# Editing a nanobody against ribonuclease P protein

The target is the protein component of ribonuclease P from Alphaproteobacteria.

Target sequence: MKRLKQRADFLAAAAGHRAPAGGFVLQARDRHEDGPVRVGFTCSKKVGNSVERNRVRRRLREVVRLSPPEAMRRGFDYVLIGRTTALQMPFDRLVEDFGRALRRVHASRPDPKSQSVNAGGTPNTTPHRGAK

Starting nanobody (both chains are numbered sequentially): QVQLQESGGGSVQPGGSLTLSCAASGYTSKLKIDGWFRQAPGKENEGVAAIYILLIFETYADSVKGRFTISRDNAKDTVYLRMNSLKPEDTAIYYCASAQRLSRNVDDMDYWGQGTQVTVSS

In silico complex, binder last:
Amino acid sequence: MKRLKQRADFLAAAAGHRAPAGGFVLQARDRHEDGPVRVGFTCSKKVGNSVERNRVRRRLREVVRLSPPEAMRRGFDYVLIGRTTALQMPFDRLVEDFGRALRRVHASRPDPKSQSVNAGGTPNTTPHRGAK
Amino acid sequence: QVQLQESGGGSVQPGGSLTLSCAASGYTSKLKIDGWFRQAPGKENEGVAAIYILLIFETYADSVKGRFTISRDNAKDTVYLRMNSLKPEDTAIYYCASAQRLSRNVDDMDYWGQGTQVTVSS
Repeated sequence: MKRLKQRADFLAAAAGHRAPAGGFVLQARDRHEDGPVRVGFTCSKKVGNSVERNRVRRRLREVVRLSPPEAMRRGFDYVLIGRTTALQMPFDRLVEDFGRALRRVHASRPDPKSQSVNAGGTPNTTPHRGAK
Repeated sequence: QVQLQESGGGSVQPGGSLTLSCAASGYTSKLKIDGWFRQAPGKENEGVAAIYILLIFETYADSVKGRFTISRDNAKDTVYLRMNSLKPEDTAIYYCASAQRLSRNVDDMDYWGQGTQVTVSS
């Protein structure tokens, strides 16, 4: 799993699937290529000053770090956009929200406004995977 | 403190099925992961399946994918392992384990059951 760092990649993820949650918005974009999961973390300026925004990003990074990599799909970019509530939200609630948001962005009929592009390559179906 | 009790082990012929249960009692509200591990004679303990309780996400060892299913009844604090298409190499003592931290390492499991024997032979 790699970190998303380029502005162009964040912009592309914003055009993909999205699922709002209590402490963040999850965006997901199919790159239509084989490759590692990539994850980016941002905050709106409404969260607060740079110290507060860095705290939110750290908490969201920890949620992803502690999650099984198999919960995310290879060839996808994910962006977590932190919200003000993530400053004080119990960490367990952030984890719960992340699981729910992942299921929503990968549902067969997500947001009606979403635009999905079906590309050739690896099948979209993911079976249950082993834990390590 | 939490106590784990496995049940449902036994002997079965190849191709057969068994369902293991693990009942948790005590202070279970802080559990984050339930898992099934197994140890065959002369081999190290290996992870078989796990459920991340808050994420609601199940994971499996490659050797059991498509044959085994983990599930959890949250009301009963009971986790199940439904094992289908059993093979002789599935013969092992099966243990349930639980952790209060989001960790996938066997060393980070806080509670362990006593184990239940599963034997697959003709």

All structures and effects here come from computation and scoring of the interface, with nothing measured by experiment.

## Y52D/T59A

The starting nanobody is the first template, and its CDR2 residues Y52 and T59 both rest against the target's P68. What happens when they become aspartate and alanine?

Predicted affinity falls sharply, and the mutant cannot be placed reliably on the target. Proline offers a nonpolar ring, which a small charged group and a methyl probably cover poorly.

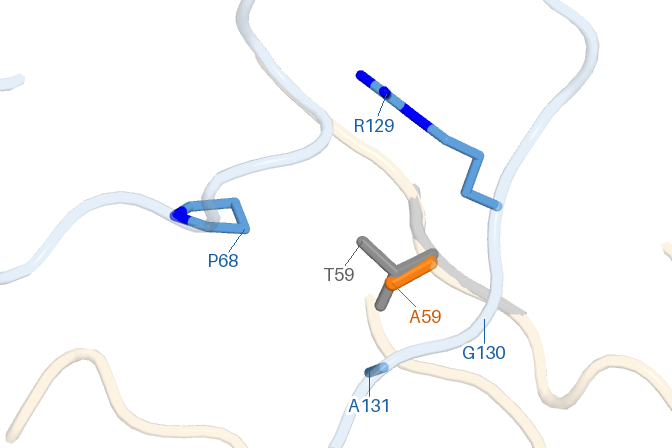
T59A overlaid on the template's pose near target P68, R129, G130 and A131, with the old side chain gray, the new one orange and target residues blue. Here and below, any dashes link polar atoms that lie close in one sampled model; only those that persist from model to model count as bonds in the text.

## A50W/L54H

In CDR2, A50 has no lasting contact with the target, while L54 lies against the target's D92. How do tryptophan and histidine fare here?

The mutant comes out far behind in the prediction, with an uncertain binding mode. Tryptophan may crowd the base of the loop, or histidine may be a poor substitute for leucine's nonpolar surface.

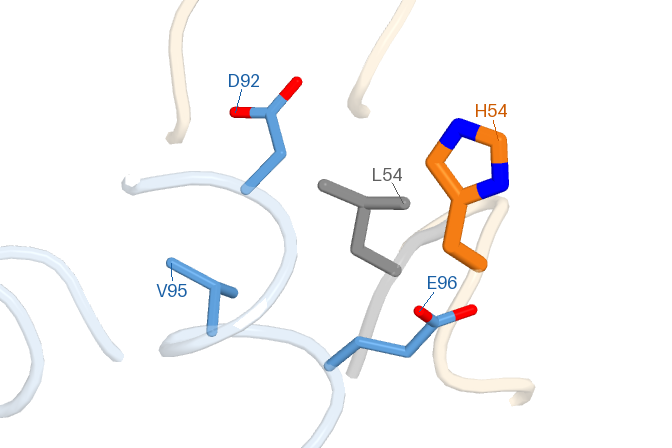
L54H overlaid on the template's pose beside target D92, V95 and E96.

## Y52F/L54M

Y52 meets the target's P68, and L54 its D92. What comes of removing the tyrosine's hydroxyl and exchanging leucine for flexible methionine?

Predicted binding is greatly reduced. F52 still touches P68 and M54 reaches both D92 and E96, but the nanobody sits differently. The contacts do not explain the loss, so an extra contact is no guarantee of a better design.

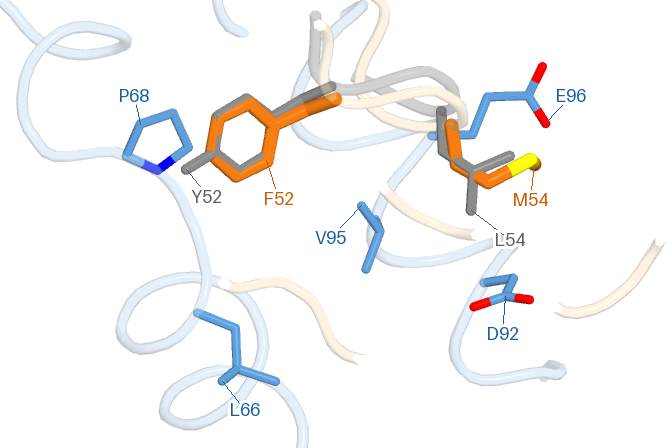
L54M and Y52F with target L66, P68, D92, V95 and E96.

## L55I/E58Y

L55 in CDR2 nestles among the target's P68, V95, F98 and G99, and its backbone hydrogen-bonds to target R103. E58 has no steady partner. What do isoleucine and tyrosine do in their places?

This mutant is far inferior by the score, and its position is unresolved. Isoleucine is as hydrophobic as leucine but branches nearer the backbone, which may spoil a close fit. E58Y could also contribute.

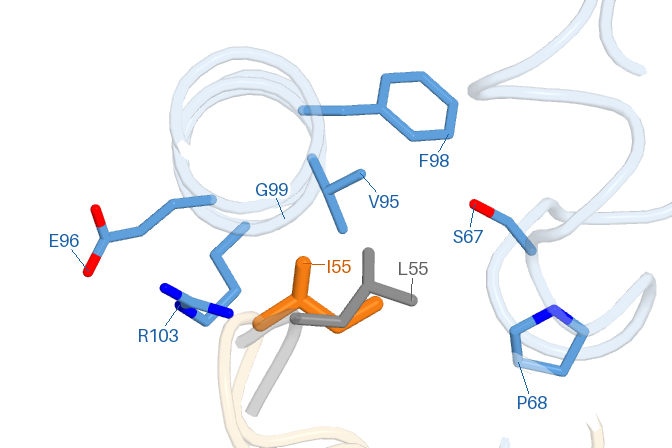
L55I overlaid on the template's pose among target S67, P68, V95, E96, F98, G99 and R103.

## E58T/R104P

R104 in CDR3 forms a salt bridge with the target's E70, whereas E58 holds no regular contact. What follows from proline at 104 and threonine at 58?

The pair is expected to reduce affinity substantially. The pose moves, and neither new residue keeps a contact. Proline removes both a long charged side chain and a backbone NH, and it may also bend CDR3 unfavorably.

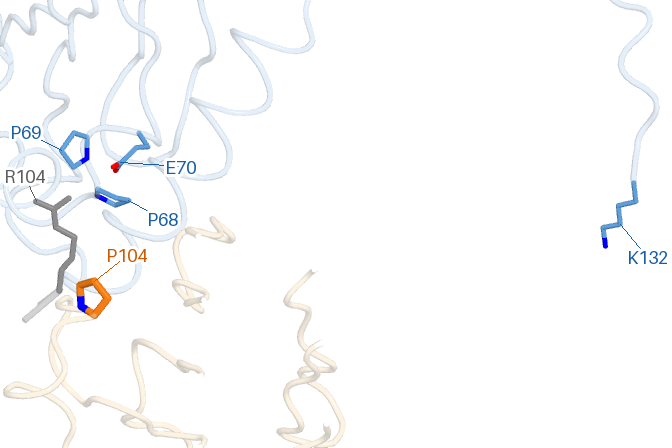
R104P with target P68, P69, E70 and K132.

## L55I/T59N

The binder's L55 and T59 share the target's P68, with L55 also reaching V95, F98 and G99. Does isoleucine behave differently when paired with asparagine at 59?

Predicted affinity again drops steeply, and no dependable placement emerges. L55I has now lost with two different partners, which casts suspicion on it without isolating it.

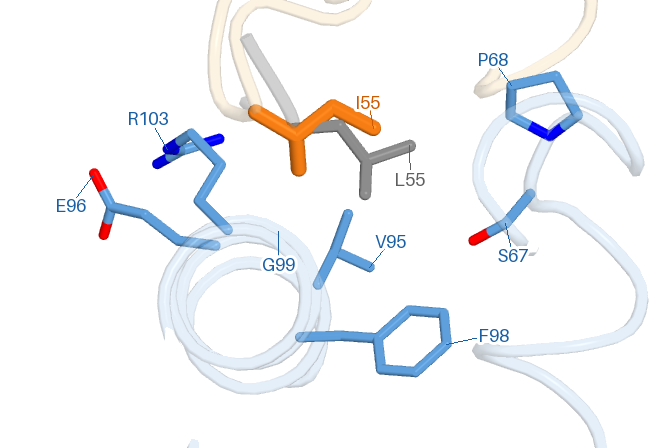
L55I overlaid on the template's pose, with target residues including P68, V95, F98 and G99.

## L55F/E58K

What if L55, in its largely nonpolar patch on the target, grows into phenylalanine while the noncontacting E58 reverses its charge?

The mutant is heavily outscored by the template, and the model cannot settle where it sits. A rigid ring may not fit leucine's space. Added positive charge might also be unwelcome near this arginine-rich target.

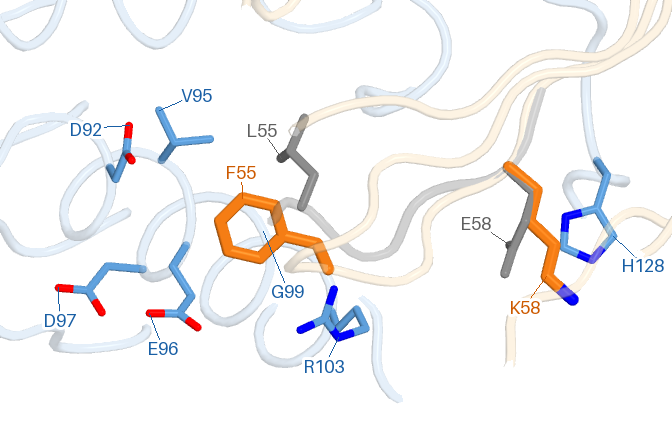
L55F and E58K overlaid on the template's pose near target V95, E96, G99, R103 and H128.

## L55S/T59Y

Here L55 becomes a small polar serine, and T59, its neighbor on the target's P68, becomes a large tyrosine. How does this redistribution of bulk turn out?

Predicted binding is much reduced, leaving the docking in doubt. Serine probably leaves the target's V95 and F98 uncovered, and a ring elsewhere in the loop does not appear to compensate.

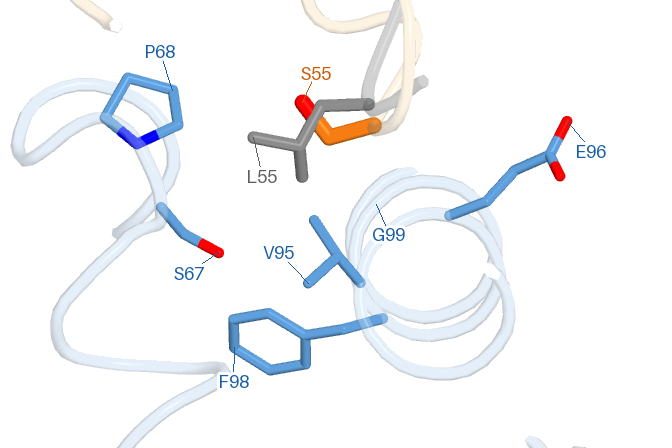
L55S with target S67, P68, V95, E96, F98 and G99.

## L55T/E58T

Threonine now replaces both L55, which spans the target's P68 and V95, and E58, which has no stable contact. Where does that leave the design?

It lands far behind in the prediction, without a trustworthy pose. Threonine combines isoleucine's early branching with serine's polarity, and either could be a liability at 55.

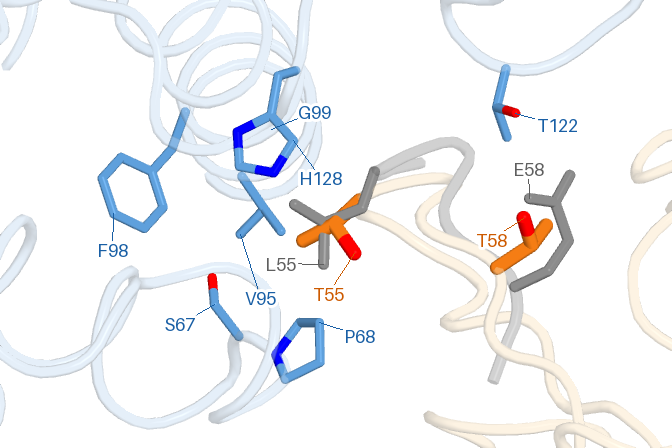
L55T and E58T with target residues including P68, V95, F98, G99 and H128.

## L102F/D108N

In CDR3, L102 leans on the target's L66 and V95, while D108 makes no persistent contact. What is the effect of adding a ring at 102 and neutralizing 108?

Predicted affinity rises, and this mutant becomes the template. The pose adjusts, with F102 still on L66 and V95 and N108 still without a partner. A broader hydrophobic face plausibly covers these aliphatic target residues better, though the charge change may share the credit.

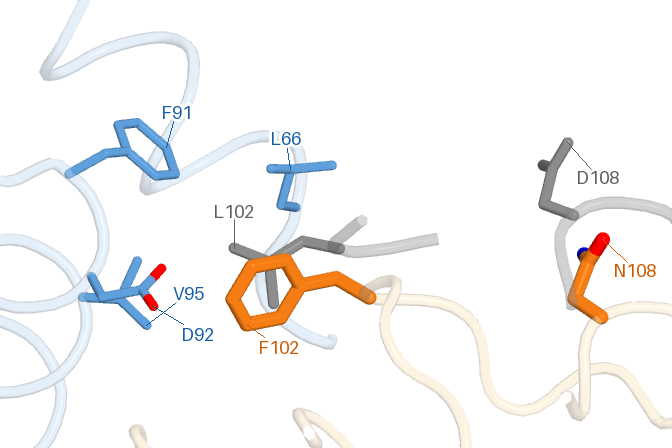
L102F and D108N with target L66, F91, D92 and V95.

## Y52S/L55I

In the new template, Y52 touches the target's P68, and L55 touches S67, P68, V95 and G99. How are serine and isoleucine received in this setting?

The mutant is markedly inferior by the score and has no well-defined orientation. Both edits alter the surface presented to P68, probably removing cover at 52 and distorting the fit at 55.

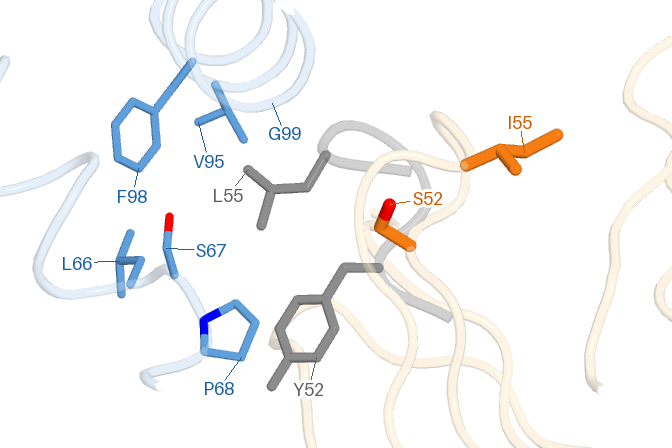
L55I and Y52S overlaid on the template's pose with target L66, S67, P68, V95, F98 and G99.

## L54M/F57W

L54 now lies along the target's D92, V95 and E96, and F57, also in CDR2, covers P68, E70 and A71. What do methionine and tryptophan bring?

They are expected to reduce affinity greatly, and the complex is modelled with little certainty. Both residues remain hydrophobic, so shape may be the problem. L54M has now appeared in two losing pairs.

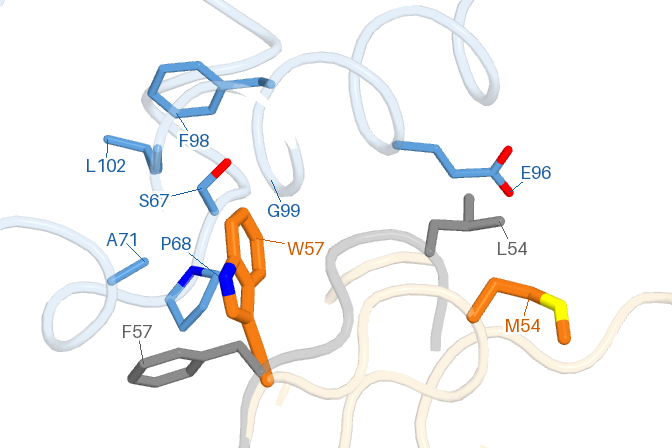
F57W and L54M with target residues including P68, A71, E96, F98 and G99.

## Y52W/Q100N

Y52 sits on the target's P68, and Q100 in CDR3 has no consistent contact. What results from enlarging the first to tryptophan and shortening the second to asparagine?

The mutant comes out ahead in the prediction and takes over as the template. W52 stays on P68, where its wide ring may cover the proline better, and N100 remains uninvolved.

Elsewhere, the binder's F102 gains the target's S67. R104 gives up its salt bridge to E70, instead lying against target L66 and forming a backbone-to-backbone hydrogen bond with it. That salt bridge therefore seems dispensable, although which edit drives the rearrangement is unknown.

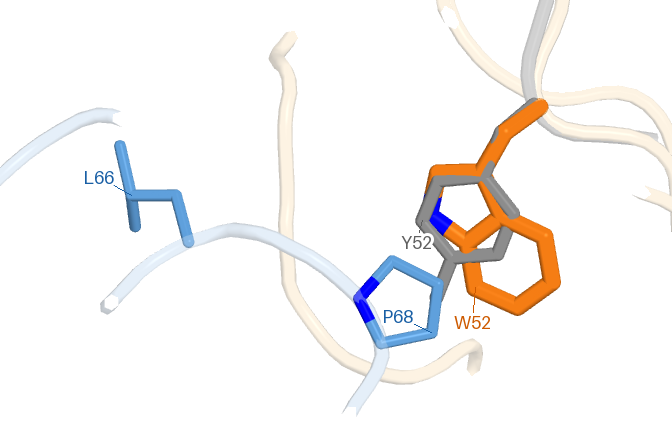
Y52W with target L66 and P68.

## L54Y/L55Y

L54 contacts the target's D92, V95 and E96, while L55 contacts P68, V95 and F98 and keeps its backbone bond to R103. What happens with tyrosine at both positions?

Predicted affinity falls a long way, and no convincing arrangement is found. Two adjacent rings with polar tips may be too bulky to sit against the target helix carrying V95.

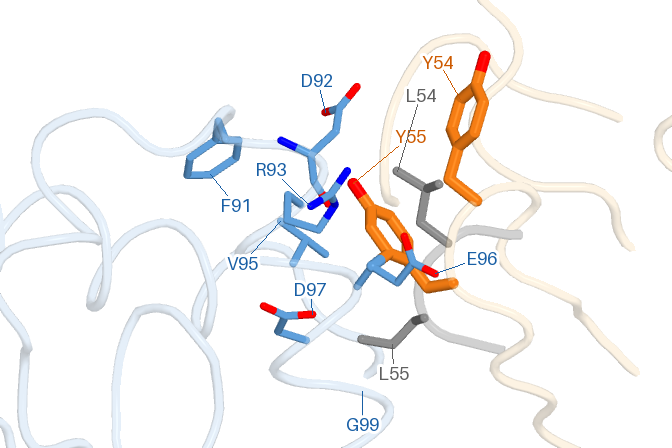
L55Y and L54Y with target residues including D92, V95, E96 and G99.

## F57E/F102L

F57 covers the target's P68, E70 and A71, and F102 covers L66, S67 and V95. What does glutamate at 57 do alongside a return to leucine at 102?

The mutant is far inferior by the score, with its placement unclear. Leucine at 102 was compatible with the starting pose, so glutamate is the stronger suspect. It removes a ring and would put negative charge near the target's E70.

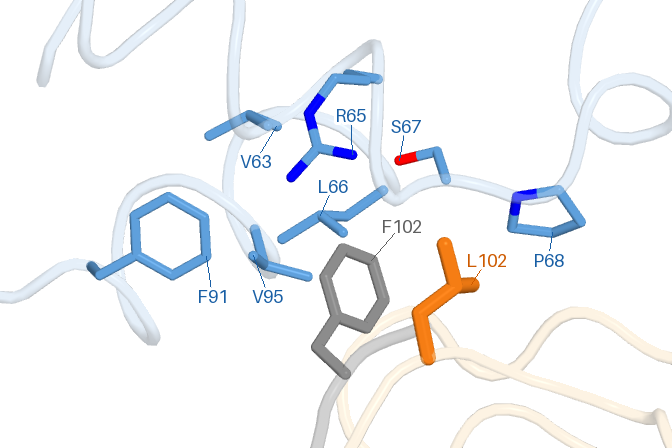
F102L overlaid on the template's pose with target residues including L66, S67, F91 and V95.

## I56P/R104M

I56 in CDR2 rests against the target's R103. The binder's R104 touches L66 and P69 and bonds to the backbone of L66. How do proline and methionine compare?

Predicted binding is severely reduced, and the docking becomes unreliable. Proline may distort the backbone next to L55. Methionine could in principle keep the backbone bond at 104, but it lacks arginine's reach and charge.

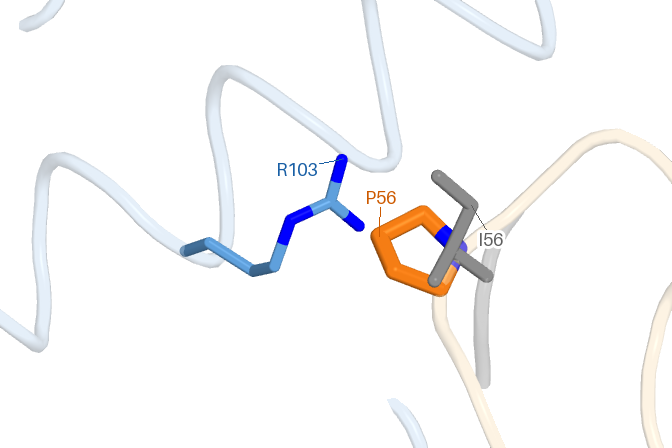
I56P overlaid on the template's pose beside target R103.

## L54F/F102R

L54 and F102 both touch the target's V95, with L54 also on D92 and E96, and F102 on L66 and S67. What is the result of phenylalanine at 54 and arginine at 102?

The pair trails the template by a wide margin in the prediction, and its pose is doubtful. Arginine would bring a charge onto a mostly hydrophobic surface, while the ring at 54 may crowd the helix.

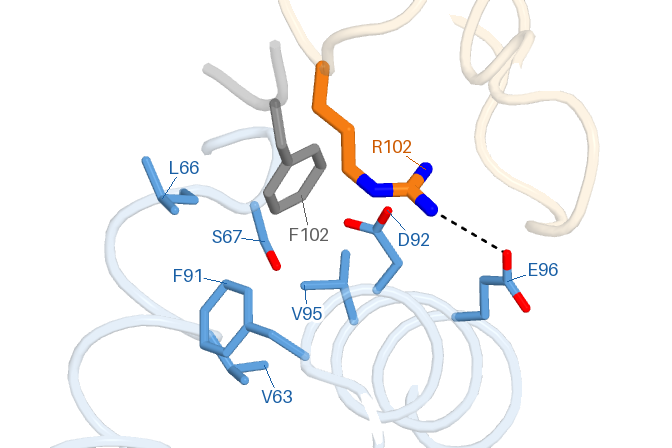
F102R with target residues including V63, L66, S67, F91 and V95.

## K32H/L55Y

K32 in CDR1 forms a salt bridge with the target's D92, and L55 sits among P68, V95 and F98. What do histidine and tyrosine make of these sites?

Predicted affinity falls heavily, with no secure position for the nanobody. Histidine is shorter than lysine and mostly neutral, so it probably forfeits the salt bridge. Tyrosine may again be too large at 55.

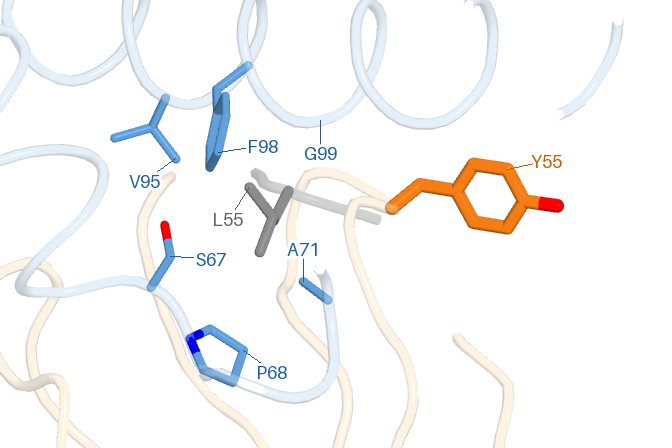
L55Y overlaid on the template's pose with target S67, P68, A71, V95, F98 and G99.

## What this target wants

The best design carries Y52W/Q100N/L102F/D108N. It is far superior to the start by the score, and its interface is predicted with confidence.

Final nanobody: QVQLQESGGGSVQPGGSLTLSCAASGYTSKLKIDGWFRQAPGKENEGVAAIWILLIFETYADSVKGRFTISRDNAKDTVYLRMNSLKPEDTAIYYCASANRFSRNVDNMDYWGQGTQVTVSS

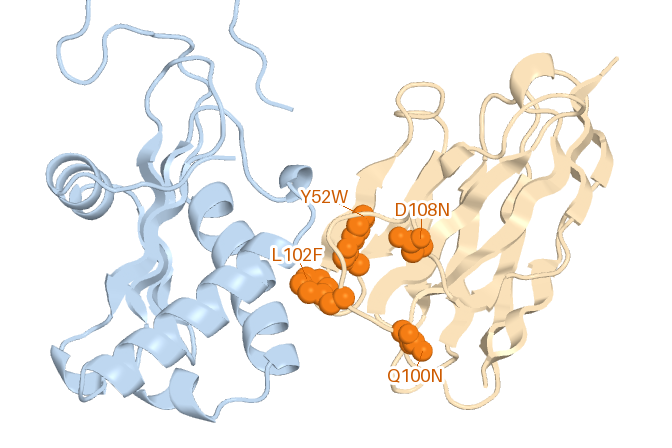
The whole final complex, with the target pale blue, the binder pale orange and side chains that differ from the start as orange spheres.

The predictions favor a binder that covers the target's L66, P68, V95 and F98 with well-fitted hydrophobic side chains. CDR2 supplies most of them: tryptophan at 52 and phenylalanine at 57 on P68, leucines at 54 and 55 against the V95 helix, and isoleucine at 56 on R103. CDR3 adds phenylalanine at 102 across L66, S67 and V95.

The favored design also has three polar anchors: K32 paired with target D92, the L55 backbone bonded to target R103, and the R104 backbone bonded to target L66. Its asparagines at 100 and 108 make no steady contact, and their contribution is unknown.

The predictions argue against replacing L54 or L55, even with similar residues, since every such mutant does much worse. They also disfavor small polar residues at 52, charges at 57 or 102, proline at 56 or 104, and losing the lysine at 32. Because all edits come in pairs, these preferences remain inferences about the individual positions.